Design review of a minibinder against a RES domain-containing protein

Target sequence: MILAHYSPAPWTFDPERTYDQAEFGNGKPRGLWLSDDSDHGWKAWCESEDWNLGGLEHVNTFTLAPGANVLHLASLAEIRAFTAEYAGHPAYLEKAPDLARRYIDWPRVAAAHDGILITPYQWGARLDLDTFWYYGWDCASGCVWNLRAVTPVPDPRERSEYIAASAADAALADWRPSDVPVER

Starting binder: MLESEIALRAEIQKIFDDKSLDLDDDEEVEEIIDSYSDKYPKKRLIMLIKMARLNRKYAMKFPIGSF

This is the structural model for those sequences.
């Protein structure tokens, strides 16, 4: 499976990078965000919405490393089982229990896995309050928070070469997904 | 007849940001939903407004996800 990371500026892969899941954030995990080349992938979604087309300027492609511990959810039943196990953000369970249960305990997921991949896209979970955390997943995508779990590969269709950063490309470095999830 | 998801997200964010709107008032919420119902399915609007109300209750951002 070929997984693509899109960015508006050149992005530097660091195989030693890990991402901390210790805060509530926007309800999505921190890490390297990846999309497969599925019908409802990130590129297809951006094009169909005519949105963030500049964010597609640079592509880095990966496979999962041998022995990678990435959780793959490929069905509605698997998303529901995942939600039953991991829903309930622990930082908010006491003061905001009805809000906390709409989100995933990503620190607990990260203690057990190197990342998560949800493809094909699960339309049945998108508009369900029990799986509301999935509404924020606009496309078939995943997030890896231990980058040893992925291996860079050449793009099998066409390579968008990472060119050494210019000053303008360095100024766009705040789009790097290694620090925060893409805002939406 | 569905508008784009980006357009819907922008409208719901405006509703969340407009502190003059009382999202706990069922009549006010019903009027909001009716004003958008020709562009978006009611079930989707109801779900998103319920989540906006819930995030306001706890002074949280309204996180509509992105890649």
């Amino acid at each position: 499976m070929i997984l693509a990371h899109y960015s508006p500026a050149p992005w530097t892969f660091d195989p030693e990078r890990t991402y901390d899941q210790a805060e509530f954030g926007n309800g999505k995990p921190r890490g390297l965000w990846l999309s497969d080349d599925s019908d409802h992938g990130w590129k297809a979604w951006c094009e169909s919405e005519d949105w963030n087309l500049g964010g597609l300027e640079h592509v880095n492609t990966f496979t999962l490393a041998p022995g990678a511990n990435v959780l793959h959810l490929a069905s509605l039943a698997e998303i529901r089982a995942f939600t039953a196990e991991y829903a309930g953000h622990p930082a908010y369970l006491e003061k905001a229990p009805d809000l906390a249960r709409r989100y995933i305990d990503w620190p607990r997921v990260a203690a057990a896995h190197d990342g998560i991949l949800i493809t094909p896209y699960q339309w049945g979970a998108r508009l369900d309050l029990d799986t509301f955390w999935y509404y924020g997943w606009d496309c078939a995508s995943g997030c890896v928070w231990n980058l040893r779990a992925v291996t860079p590969v050449p793009d099998p269709r066409e390579r968008s070469e990472y060119i050494a950063a210019s000053a303008a490309d360095a100024a766009l470095a705040d789009w790097r997904p290694s620090d925060v999830p893409v805002e939406r | 007849m569905l508008e784009s998801e980006i357009a819907l997200r922008a409208e719901i964010q405006k509703i969340f940001d407009d502190k003059s709107l009382d999202l706990d008032d069922d009549e006010e919420v019903e009027e909001i939903i009716d004003s958008y119902s020709d562009k978006y399915p009611k079930k989707r609007l109801i779900m998103l407004i319920k989540m906006a109300r819930l995030n306001r209750k706890y002074a949280m951002k309204f996180p509509i996800g992105s890649f």

Every structure and binding effect described here is computed rather than measured.

Trial 1. M47W/P63L changes two binder residues: M47 in helix 3, which lies against target L127, L129, F132 and Y135, and P63 in the C-terminal loop, which meets target N26 and Y103. With these edits, the binder is predicted to grip the target far worse. No reliable bound arrangement emerges. Tryptophan may crowd its site, or the loop may need proline's rigidity. The start remains the working design.

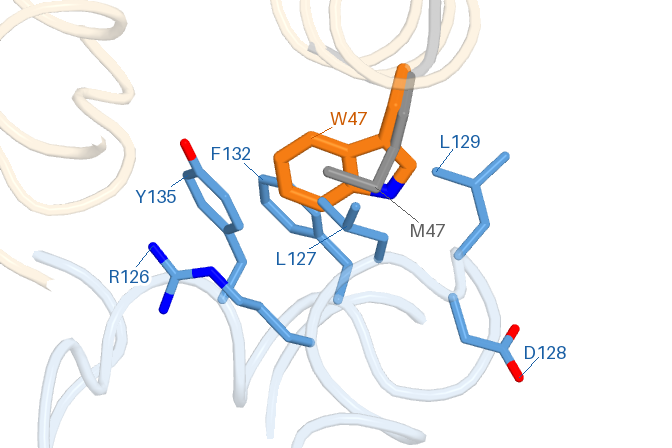
M47W overlaid on the earlier pose, with the old side chain gray, the new one orange, and target residues including L127, L129, F132 and Y135 blue. Each close-up shows one of several predicted models, with close polar atoms joined by dashes; the text follows the consensus of the predictions, so the two can differ.

Trial 2. M51Y/G65Q replaces a helix 3 methionine resting on target R102, L129 and F132, and a loop glycine that grazes target K28 and G136. The result is modelled as a looser binder than the working design and is dropped. Its placement is uncertain, so contacts offer no explanation, though either larger side chain might fit poorly.

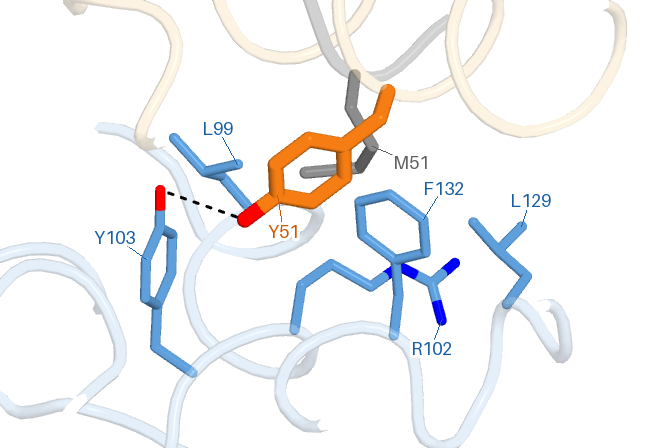
M51Y among target L99, R102, Y103, L129 and F132.

Trial 3. R9M/F67H alters R9 in helix 1, which has no lasting target contact, and the terminal F67, which touches target W33 and W42. The predicted verdict is an impaired binder, and neither edit is kept. The variant cannot be placed with confidence. Losing a charge or making the terminus more polar could be responsible.

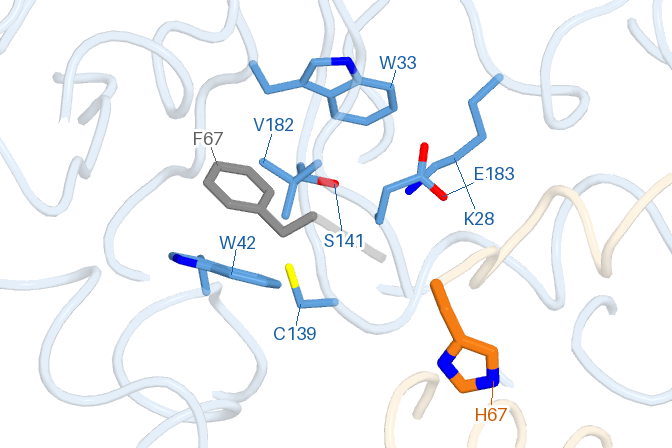
F67H overlaid on the earlier pose, near target K28, W33 and W42.

Trial 4. G65S adds a small side chain where the binder's C-terminal loop brushes target K28 and G136. Per the model, it probably boosts affinity greatly, and the variant becomes the working design. Serine makes no stable contact itself. However, binder R9 reaches target Y135, while the S66 backbone and F67 engage target N26. Binder P63 leaves target Y103, and F67 leaves target W33 and W42. Replacing a flexible glycine may favor a better loop shape.

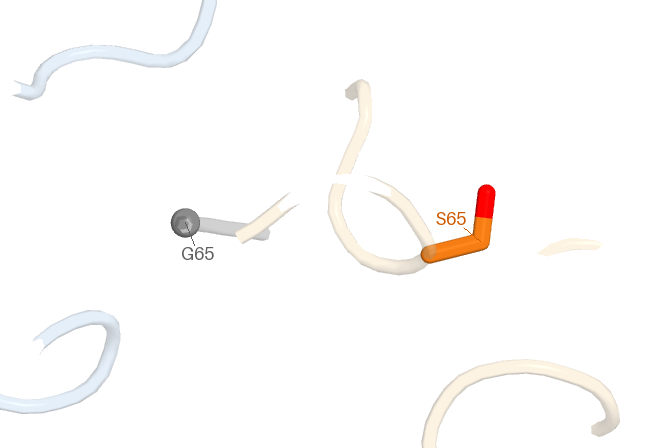
G65S with the old binder overlaid on the new pose and no target residue close enough to draw.

Trial 5. L2M changes an N-terminal binder residue that makes no persistent target contact. Predicted affinity falls steeply relative to the working design, which stands. Methionine finds no partner either. Binder I6, Y58 and F62 lose touch with target W45, L99 and F132 respectively, while Y58 gains target P97. The contacts do not explain how position 2 causes this.

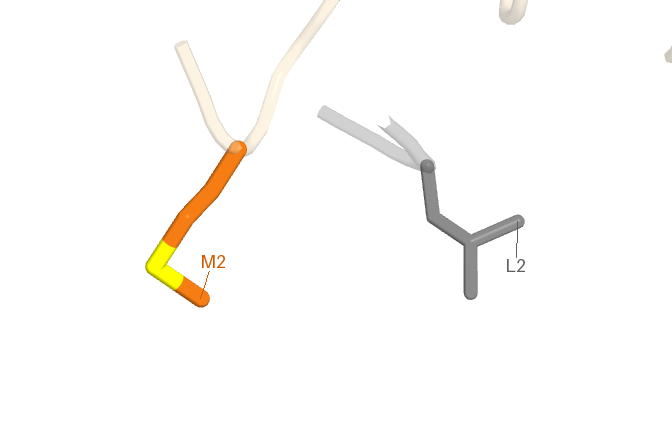
L2M with the old binder overlaid on the new pose and no target residue within drawing range.

Trial 6. I64V shortens a loop side chain that leans on target Y135. Computed binding is worse than that of the working design, so isoleucine stays. Valine holds no steady contact, binder R9 also leaves target Y135, and F67 leaves target N26. Isoleucine's extra carbon probably supplies the reach that anchors the loop.

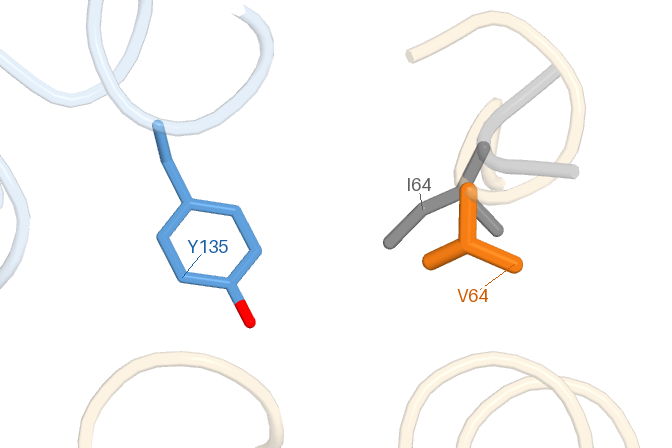
I64V beside target Y135.

Trial 7. L2M/N55H pairs the edit at the noncontacting L2 with one in helix 3, where N55 touches target L99. With both, the binder is predicted to grip better, and it becomes the working design. H55 keeps target L99 and adds packing and a hydrogen bond with target Y103. M2 remains unengaged, and binder M60 gains target K95. Since L2M alone fares poorly, the gain points to histidine, whose ring can both pack and hydrogen-bond.

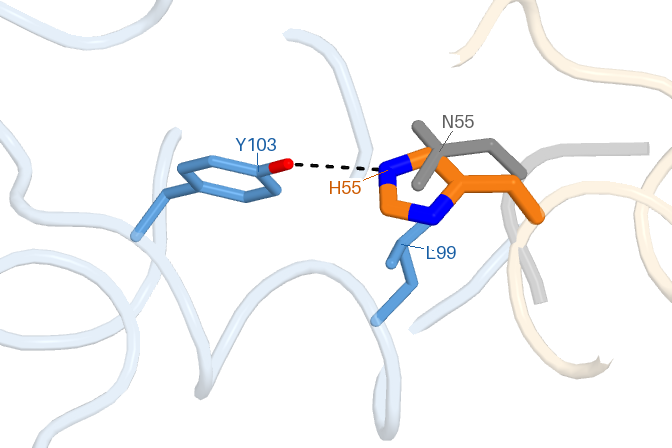
N55H beside target L99 and Y103.

Trial 8. K50A/F62V trims K50 in helix 3, which skims target L129, and loop residue F62, which rests against target F132. The variant is modelled as a much looser binder than the working design and is discarded. A50 still skims target L129, but V62 disengages, and binder M60, I64 and S66 lose their links to target K95, Y135 and N26 respectively. Lost aromatic packing may unseat the loop, although K50A could contribute.

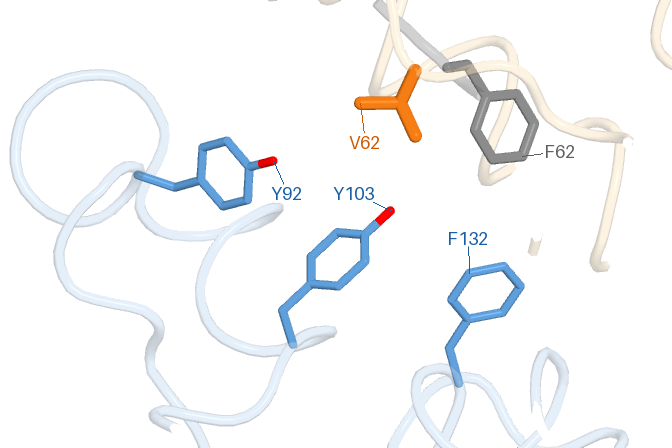
F62V near target Y92, Y103 and F132.

Trial 9. F67M replaces the binder's last residue, which now contacts target N26, F132, Y135 and G136 and has a backbone hydrogen bond to target K28. The predicted verdict is an equivalent binder, so F67 stays. Methionine preserves the contacts with target K28, F132 and G136, while binder M60 loses target K95. An aromatic ring seems unnecessary here.

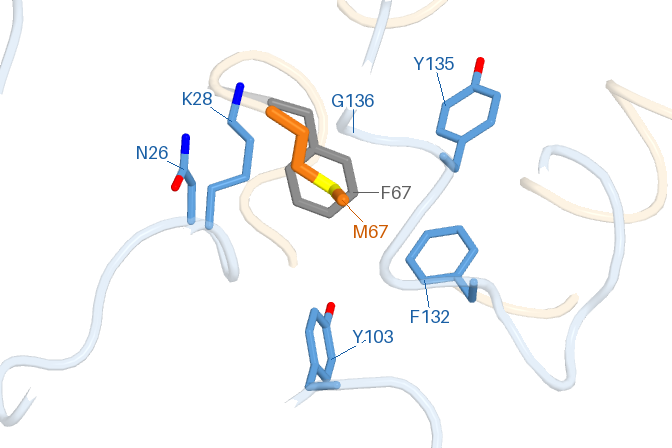
F67M among target N26, K28, F132, Y135 and G136.

Trial 10. L8A/Y58Q changes L8 in helix 1, in faint contact with target Y135, and Y58 in helix 3, which lies along target K95, A96 and D98 and hydrogen-bonds to that aspartate. Per the model, the pair probably lowers affinity sharply, and it is not kept. No dependable pose results. Losing tyrosine's broad ring is a plausible cause, but the edits are not separated.

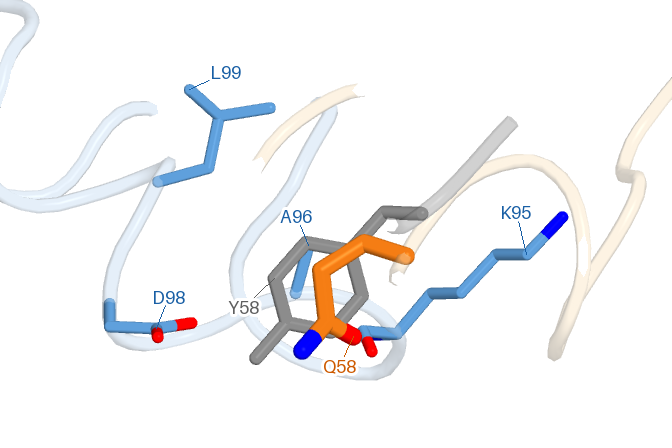
Y58Q overlaid on the earlier pose, beside target K95, A96, D98 and L99.

Trial 11. I6T/I64Q makes two binder isoleucines polar. I6 in helix 1 sits against target W45 and W51, with a backbone hydrogen bond to target E49, and I64 meets target Y135. Predicted affinity falls far below that of the working design, which is retained. T6 loses target W45, Q64 only grazes target N26, and binder E5 and M47 come off target Y135. New contacts with target F132 and D138 apparently cannot replace the lost hydrophobic packing.

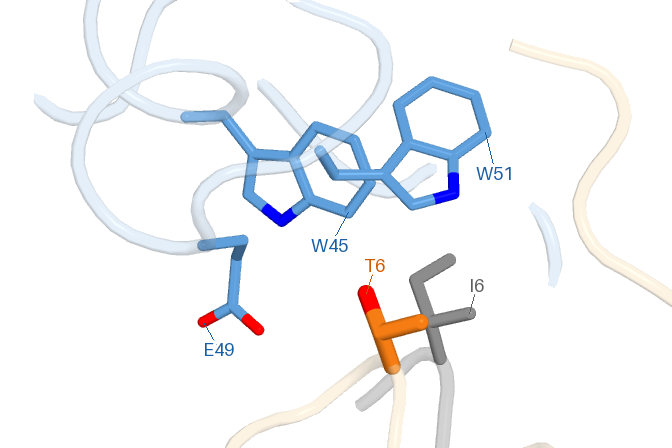
I6T beside target W45, E49 and W51.

Trial 12. E3K/R44Q/M60I alters the noncontacting E3 near the N-terminus, R44 in helix 3 against target L127, and loop residue M60 against target Y92, K95 and L99. Computed binding is better than that of the working design, and all three edits carry forward. Q44 keeps target L127 and adds packing and a hydrogen bond with target Y135. I60 retains target Y92 and L99, and K3 stays free. Binder K43 and M51 gain target L127 and Y103 respectively, and R9 no longer sits near the like-charged target R126. The new bond and reduced repulsion may help, but no single edit can be credited.

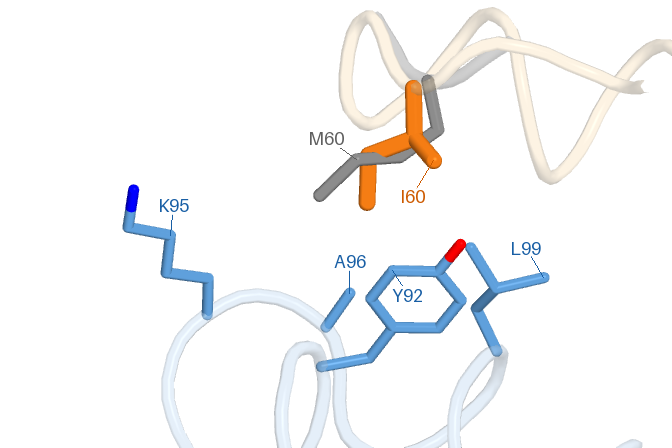
M60I among target Y92, K95, A96 and L99.

Trial 13. S4T adds a methyl group to a binder loop residue hydrogen-bonded to target E49. With it, the binder is predicted to grip about the same, and serine stays. Threonine makes only glancing contact with target E49, suggesting that this bond contributes little.

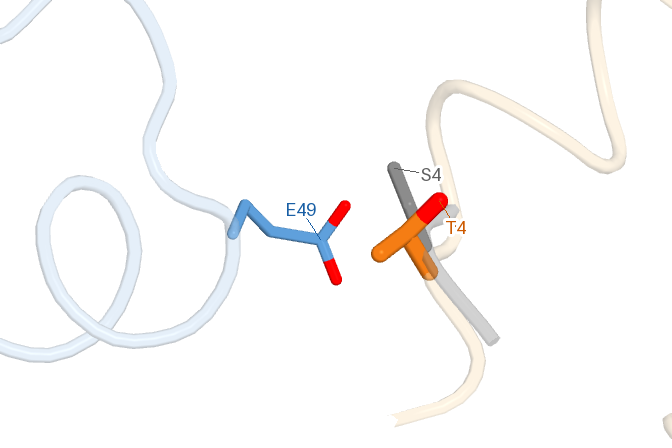
S4T beside target E49.

Trial 14. M51V shrinks the helix 3 residue spanning target R102, Y103, L129 and F132. The variant is modelled to bind about as tightly as the working design and is not adopted. Valine keeps only target F132, while binder L54 picks up target R102. A small hydrophobic residue appears sufficient, perhaps because its neighbor compensates.

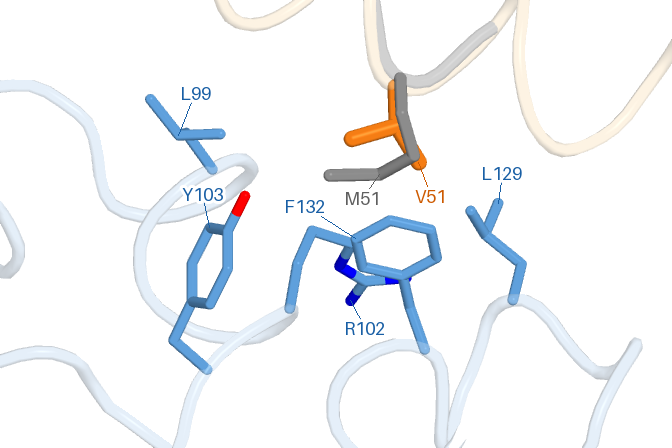
M51V among target L99, R102, Y103, L129 and F132.

Trial 15. H55D/S66N replaces the histidine that engages target L99 and Y103, and the loop serine whose backbone hydrogen-bonds to target N26. The predicted verdict is a severely impaired binder, and both edits are dropped. The pose shifts, D55 forms a salt bridge with target R102, and N66 merely brushes target K28. Binder K50 pairs with target D98, but Q44 and M47 lose their packing against target Y135. The salt bridges seem a poor trade, though either edit could drive the shift.

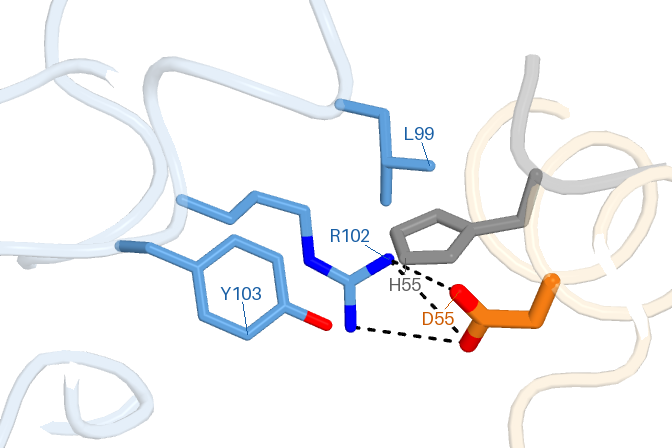
H55D near target L99, R102 and Y103.

Trial 16. F67V shortens the terminal side chain lying against target N26, F132 and G136. Per the model, it probably leaves affinity about the same, and the working design stands. Valine settles by target W42 and W51, while binder P63 and S66 touch target N26 in place of the S66 hydrogen bond. The tail appears to have alternative resting places of similar value.

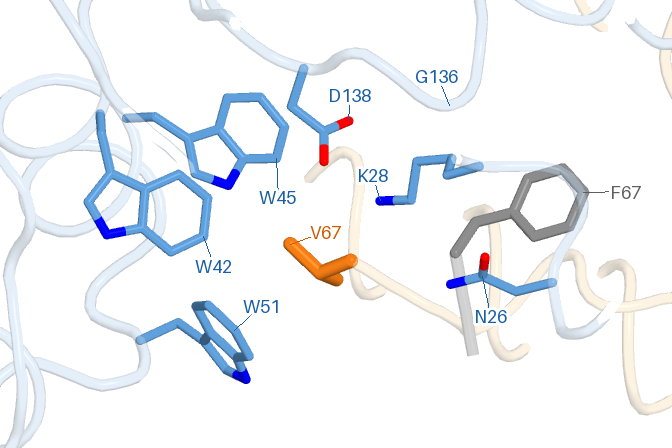
F67V near target N26, W42, W51 and G136.

Trial 17. L48E/Y58L/I60L changes L48 in helix 3, which contacts target Y135, along with Y58, on target K95, A96, D98 and L99, and I60, on target Y92 and L99. Predicted affinity falls sharply relative to the working design, so none is kept. The binder shifts, bringing L58 and L60 to target F24. E48 hydrogen-bonds to target Y135, but binder E5 and R9 lose their hydrogen bonds to it. A charge in a hydrophobic patch or the lost bond from Y58 to target D98 could be at fault.

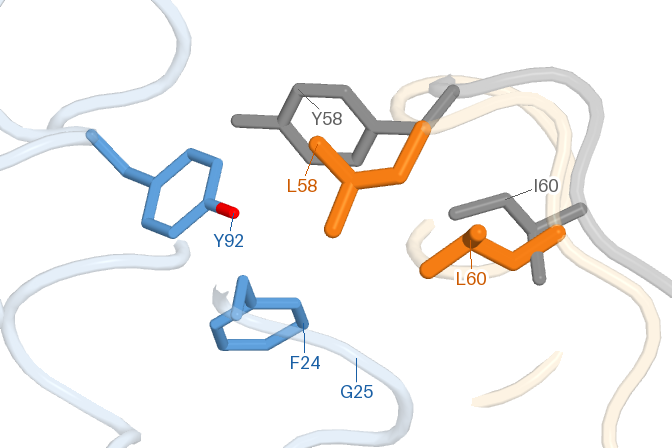
Y58L/I60L with the old binder overlaid on the new pose, near target F24, G25 and Y92.

Trial 18. L8F enlarges a helix 1 residue at the fringe of target Y135. Computed binding is on par with that of the working design, and leucine stays. Phenylalanine remains just as peripheral, which probably explains the result, despite added contacts from binder E5, L48 and L54 to target W45, F132 and R102 respectively.

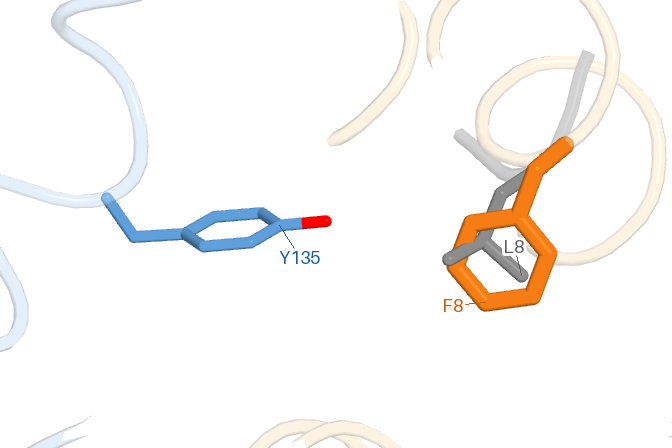
L8F beside target Y135.

The best design comes from trial 12 and carries L2M/E3K/R44Q/N55H/M60I/G65S. It is predicted to bind far better than the start, with a confidently modelled interface.

Final binder: MMKSEIALRAEIQKIFDDKSLDLDDDEEVEEIIDSYSDKYPKKQLIMLIKMARLHRKYAIKFPISSF

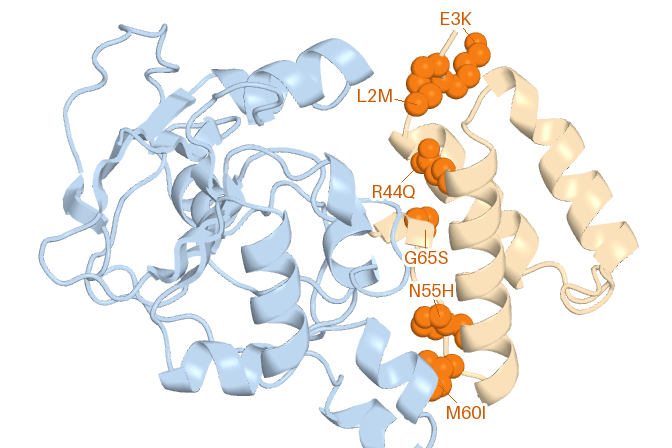
The whole final complex, with the target pale blue, the binder pale orange and side chains that differ from the start as orange spheres.

The predictions favor a binder that covers target L127, L129, F132 and Y135 with hydrophobic side chains, here M47, L48, M51, F62 and I64. Position 64 appears to need isoleucine's reach, whereas valine suffices at 51. Binder I6 covers target W45 and W51, and I60 covers target Y92 and L99. Around these, the favored design uses residues that both pack and hydrogen-bond: Q44 with target Y135, H55 with target Y103 and Y58 with target D98. Binder E5, R9 and K57 form salt bridges with target R126, D138 and D98 respectively, though their individual worth is untested.

The clearest predicted gains come from histidine at binder position 55 and serine at 65, the latter probably through loop shape. Positions 4 and 8 tolerate threonine and phenylalanine respectively, and 67 accepts methionine or valine. The predictions argue against shortening I64 or assuming that a noncontacting position such as 2 is free to change. On the weaker evidence of combined edits, they also disfavor large aromatics at 47 or 51, acids at 48 or 55, polar residues at 6 or 64, and removing the rings at 58 or 62.